Mutating a Minibinder Against a TIGR03067 Domain-Containing Protein

The target was a TIGR03067 domain-containing protein from Verrucomicrobiota: MSASPNGTGPIDGIWELVRAELDGEVAPELLALKTEMELSAGAYVVRFDGVVESRGTFTQDGGPEENTLILRGTEGPNAGQVIPCIYQYVGDRLRVCYGLDGVAPTGFVTPAGADQYLASYRRMTLQE

The starting design was a 64-residue minibinder: SEEIIKEVAKELREIYREVVEEIFGSPSSPLPKYFSGVNLEFLFIKIAWKILKRVREELEKLEQ

Here is the predicted structure of the unmutated complex.
């Protein structure tokens, strides 16, 4: 069975960054960038403070049970990049650990010196 | 203060946007080949964090 009969998955939505980690540290200062990630029908959009910065497509390699997400940039500064990620979705929270060296992370950690970025998001409501 | 952090972040986003527009020229322009293999968005995130962290550290010194 395909992951979704409607071509949309449970992680579709607009996601607001609420926690960032890199180099073995929590990076609360990055919340000031006001990052949003929108996932919709295999497309992603990244915005800083409401302004679109990059776009691309995403697929869930091996199906949703394997918690793998592959981002493929098509527009903006990530155009042509392939970013393997792992993700975890629970309720209105989504964690994505980005493998920025082209290798999927094996856990939701960002060891010092690793090219990994861990972003924790909260689903935005449409009633704003 | 948090207000200064927010103002610096605003300026960093504006500068980043300007640089991205200069690099791409138009929405459909390919990335210049001497930037090949570079994830510019993540590079910006790392630089922005280091700058914002330094600003916070210096503000904390002024409070002591």
């Amino acid at each position: 069975m395909s992951a979704s009969p409607n071509g949309t998955g449970p992680i579709d939505g607009i996601w607001e960054l609420v926690r960032a980690e890199l180099d073995g540290e929590v990076a609360p200062e990055l919340l000031a960038l006001k990052t949003e990630m929108e996932l919709s029908a295999g497309a992603y959009v990244v915005r800083f403070d409401g302004v679109v910065e990059s776009r691309g497509t995403f697929t869930q390699d091996g199906g949703p049970e394997e918690n793998t997400l592959i981002l493929r940039g098509t527009e903006g500064p990530n155009a042509g990049q392939v970013i393997p990620c792992i993700y975890q979705y629970v309720g209105d929270r989504l964690r994505v650990c980005y493998g920025l060296d082209g290798v999927a992370p094996t856990g939701f950690v960002t060891p010092a010196g690793a090219d990994q970025y861990l972003a924790s998001y909260r689903r935005m409501t449409l009633q704003e | 203060s948090e207000e200064i952090i927010k103002e610096v972040a605003k300026e960093l986003r504006e500068i980043y946007r300007e640089v991205v527009e200069e690099i791409f020229g138009s929405p459909s322009s390919p990335l210049p080949k001497y930037f090949s293999g570079v994830n510019l968005e993540f590079l910006f995130i790392k630089i922005a964090w280091k700058i914002l962290k330094r600003v916070r550290e210096e503000l904390e010194k002024l409070e002591q």

The site combined nonpolar target residues, including Leu22, Leu30, Leu33, Phe48, Pro77 and Tyr117, with the acidic Glu25, Glu29, Asp49 and Glu53. The binder faced it with its first and third helices. All structures and binding outcomes came from computation, not measurement. Each mutant was compared with the template, the best design so far, which at first was the starting design.

For predicted binding, K53Q was neutral, and the template was kept. In the binder's third helix, Lys53 had formed a salt bridge with target Glu25 and rested against Glu29. Glutamine kept only the latter contact, but a new bridge between binder Lys46 and target Asp115 may have compensated.

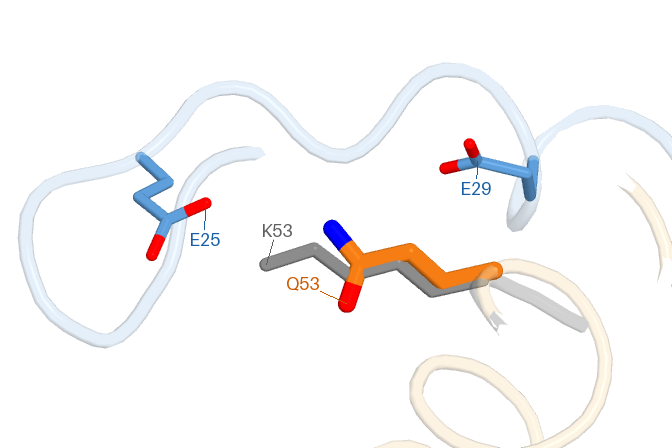
K53Q beside target Glu25 and Glu29, with the old side chain in gray, the new one in orange and target residues in blue. The close-ups each come from a single predicted structure, whose polar contacts are dashed; only those that persist from model to model count as bonds in the text.

Predicted affinity for the W49L mutant fell sharply. Trp49, in the third helix, had spread across target Leu22, Glu25, Ala27, Glu29 and Leu30 and hydrogen-bonded to Glu29. The mutant could not be placed reliably on the target, probably because leucine lacks both the broad ring and its hydrogen-bond donor. Trp49 stayed.

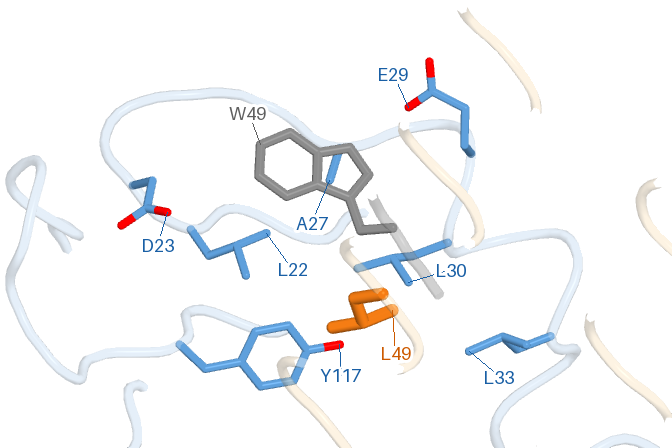
W49L laid onto the template's pose, with target Leu22, Ala27, Glu29, Leu30 and their neighbors.

The call for L40V was that predicted binding stayed flat, so Leu40 remained. Both side chains reached target Pro77 from the third helix, suggesting that the shorter one sufficed. Binder Arg13 also lost its backbone hydrogen bond to target Ala32 and its packing against Leu33 and Asp49, with no evident net cost.

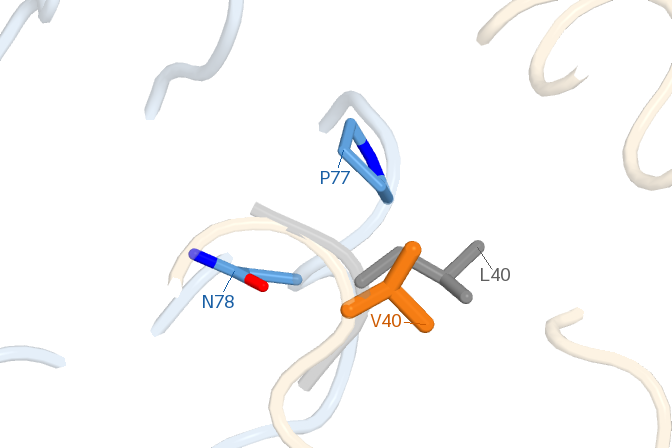
L40V with target Pro77 and Asn78.

Carrying R56L, the binder was greatly impaired in predicted binding relative to the template. Arg56, in the third helix, had lain against target Glu29 and formed a salt bridge with it. Leucine cannot pair with a carboxylate, which may explain why no dependable binding mode emerged. The mutation was discarded.

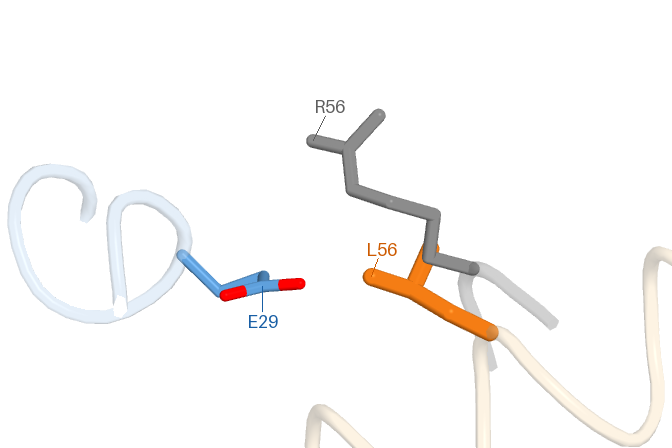
R56L with target Glu29.

F44V severely weakened modelled binding and was rejected. From the third helix, Phe44 had met target Leu33 and Phe48, whereas valine made no lasting contact. This hydrophobic patch apparently lay beyond the reach of a short side chain, and a new salt bridge from binder Lys46 to target Asp23 did not make up the loss.

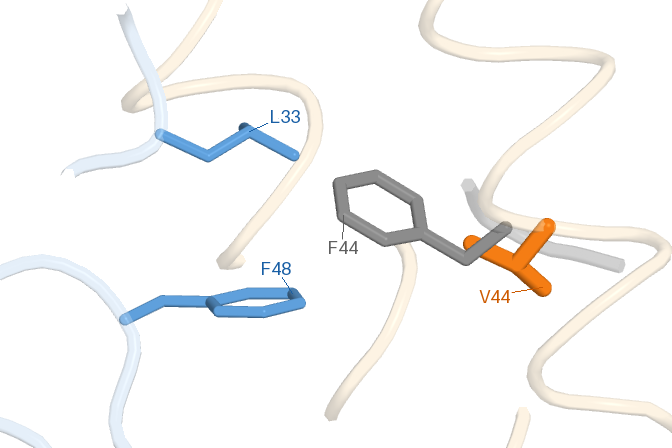
F44V with target Leu33 and Phe48.

For computed binding, I45V was neutral, and Ile45 was retained. Valine touched the same target residues from this third-helix position, Leu30 and Tyr117, so the extra carbon of isoleucine seemed to add little.

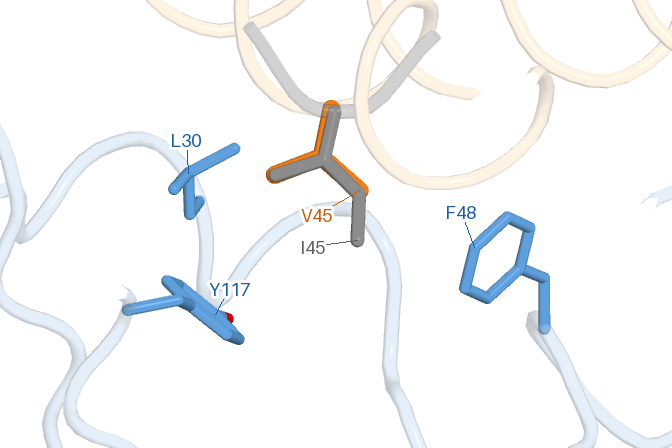
I45V with target Leu30, Phe48 and Tyr117.

Predicted affinity for the F42K mutant dropped steeply. Phe42, in the third helix, had nestled among target Leu22, Leu100 and Tyr117, and with lysine the bound arrangement became uncertain. A charged amine was probably a poor substitute for an aromatic ring in such nonpolar surroundings. The template kept Phe42.

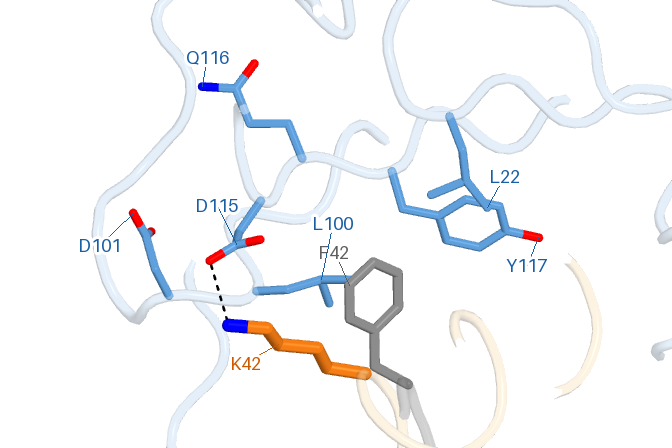
F42K with target Leu22, Leu100, Asp101, Asp115, Gln116 and Tyr117.

The call for L52K was that predicted binding went far down, and the mutant was set aside. Leu52, in the third helix, had leaned on target Glu29. Although lysine might seem a natural partner for that acid, no trustworthy complex resulted. The position may have needed nonpolar packing against the glutamate's carbon chain more than an added charge.

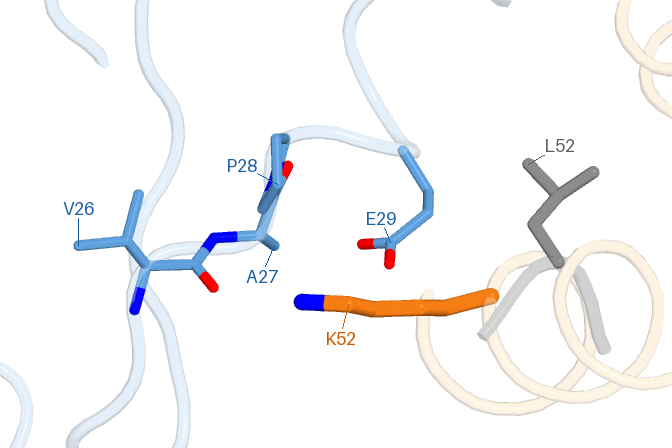
L52K laid onto the template's pose, with target Val26, Ala27, Pro28 and Glu29.

Carrying L40I, the binder was essentially unchanged in predicted binding, and the template stood. Isoleucine met target Pro77 as leucine and valine had, so the exact branching at binder position 40 appeared unimportant.

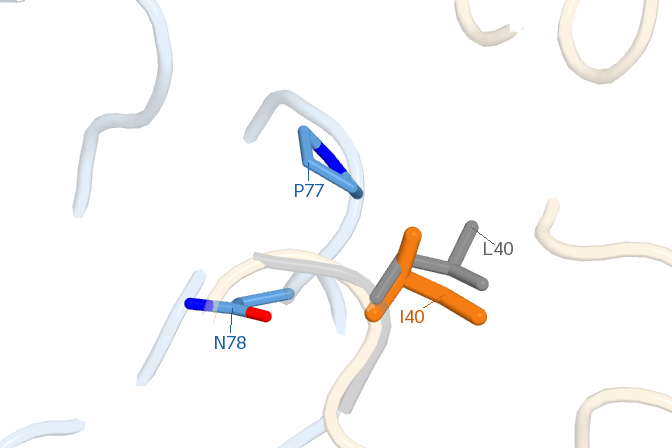
L40I with target Pro77 and Asn78.

A9G had no clear effect on modelled binding and was not adopted. Ala9, in the first helix, had sat against target Ala32, while glycine only grazed Ala32 and Leu33. New contacts, including binder Ala48 with target Leu33 and a salt bridge from binder Lys46 to target Asp23, may have offset the missing methyl group.

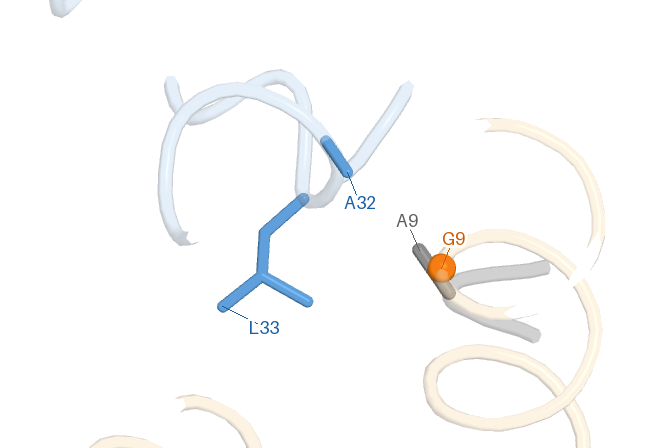
A9G with target Ala32 and Leu33.

For predicted binding, V38H was neutral, so Val38 stayed. This binder loop residue had only brushed target Pro77 and Gln81. Histidine brought a backbone hydrogen bond to Gln81, but binder Tyr16 lost contact with target Phe48, and the changes may have cancelled.

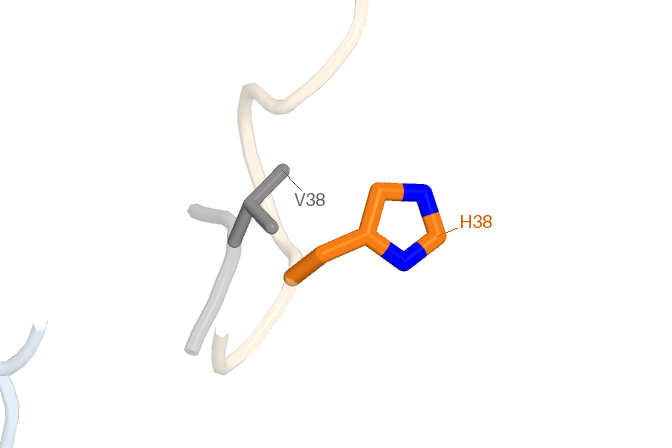
V38H, with no target residue near enough to be drawn.

Predicted affinity for the E41R mutant went down greatly, and it was dropped. Glu41, in the third helix, had lain against target Phe48 and hydrogen-bonded to Ser54 and Asn78. With arginine, no convincing placement was found. Its longer, positive side chain donates hydrogen bonds where glutamate accepts them, and probably did not fit this polar spot.

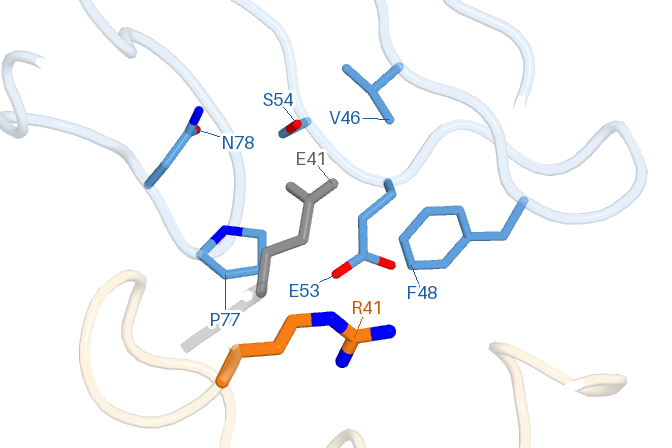
E41R with target Val46, Phe48, Glu53, Ser54, Pro77 and Asn78.

The call for R17V was that predicted binding went down, so Arg17 was kept. From the first helix, it had covered target Val51 and formed a salt bridge with Glu53. Valine, short and uncharged, held no steady contact, which likely accounted for the decline. Binder Arg13 picked up target Val51 but gave up contacts around Ala32, Leu33 and Asp49.

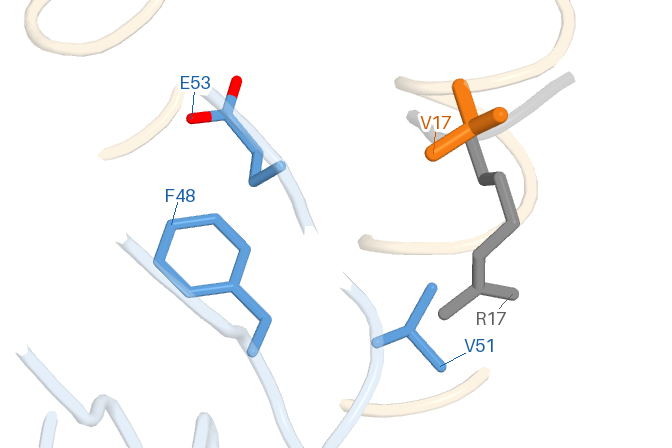
R17V with target Phe48, Val51 and Glu53.

Carrying E41S, the binder was about level with the template in computed binding, and Glu41 remained. Serine lost the contacts with target Phe48 and Ser54, but kept a hydrogen bond to Asn78 and added one to Glu53. Taken with E41R, this suggested that a negative charge was dispensable if the side chain fitted and could still hydrogen-bond.

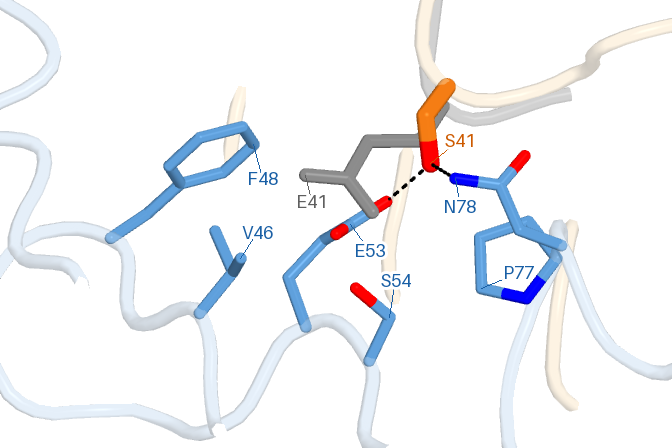
E41S with target Val46, Phe48, Glu53, Ser54, Pro77 and Asn78.

K53R had no appreciable effect on predicted binding and was not carried forward. Arginine reproduced both the salt bridge to target Glu25 and the contact with Glu29, so the two basic residues seemed interchangeable here.

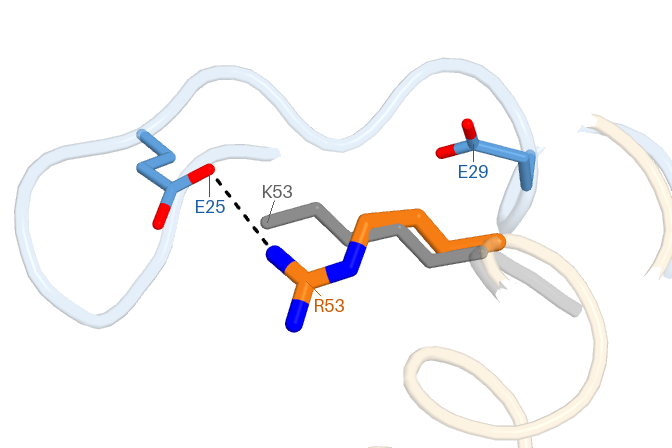
K53R with target Glu25 and Glu29.

For modelled binding, I45W was strongly detrimental, and Ile45 stayed. Tryptophan still touched target Tyr117 but exchanged Leu30 for Phe48. Since the smaller valine had been tolerated, the bulky ring probably crowded a space suited to a compact side chain.

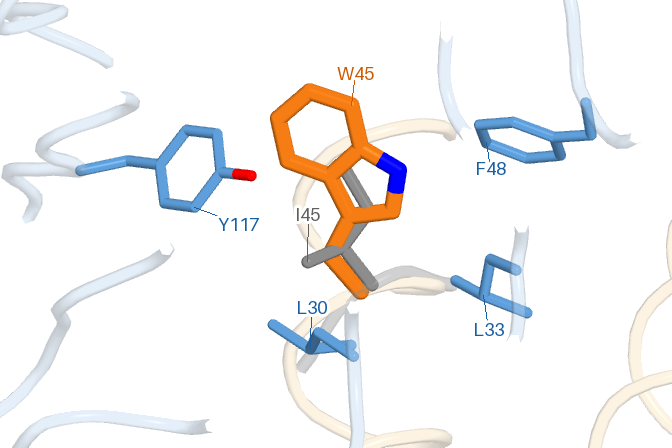
I45W with target Leu30, Leu33, Phe48 and Tyr117.

Predicted affinity for the K6E mutant went up, and it became the template. Lys6, in the first helix, had made no persistent contact, and glutamate only skimmed target Ala32 and Lys34. Reversing the charge may have turned repulsion from Lys34 into attraction. Binder Arg17 also gained a hydrogen bond to the backbone of target Phe48 and packing against Glu53, so part of the benefit may have been indirect.

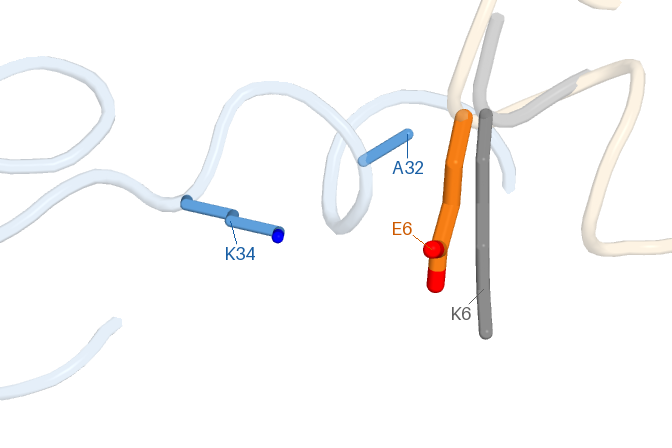
K6E with target Ala32 and Lys34.

The call for R13L, made on the template bearing Glu6, was that predicted binding went up. Arg13, in the first helix, had hydrogen-bonded to the backbone of target Ala32, formed a salt bridge with Asp49 and touched Leu33 and Phe48. Leucine kept only the contacts with Leu33 and Phe48. It plausibly covered this hydrophobic patch without the cost of stripping water from a charged group. This mutant became the template.

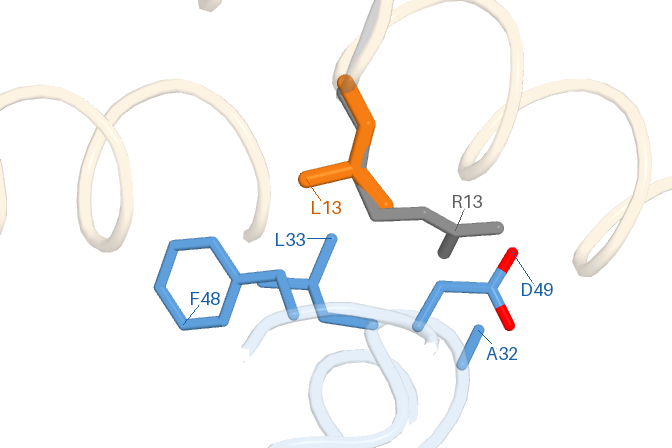
R13L with target Ala32, Leu33, Phe48 and Asp49.

The best design overall carried K6E and R13L, and was predicted to bind better than the start through a confidently modelled interface: SEEIIEEVAKELLEIYREVVEEIFGSPSSPLPKYFSGVNLEFLFIKIAWKILKRVREELEKLEQ

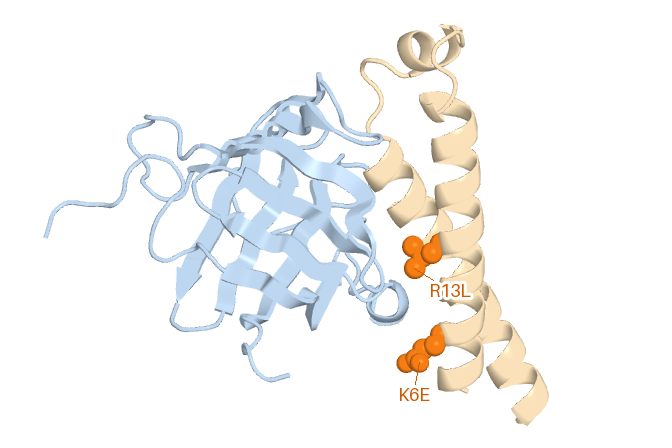
The whole final complex, with the target in pale blue, the binder in pale orange and the side chains changed by K6E and R13L as orange spheres.

The predictions favored a binder whose third helix carried the core of the interface. It needed large aromatic side chains at Phe42, Phe44 and Trp49, a compact aliphatic one at position 45, and leucine rather than lysine at 52. Glutamate or serine served at binder position 41, while Arg17 and Arg56 paired with target Glu53 and Glu29, respectively. On the first helix, the predictions preferred leucine at 13, against target Leu33 and Phe48, and glutamate at 6, near target Lys34. Binder positions 9, 38, 40 and 53 tolerated the mutations tried. The changes to avoid, by these predictions, were shrinking the aromatic anchors, placing lysine at 42 or 52, forcing arginine into 41 or tryptophan into 45, and replacing Arg17 or Arg56 with an aliphatic residue.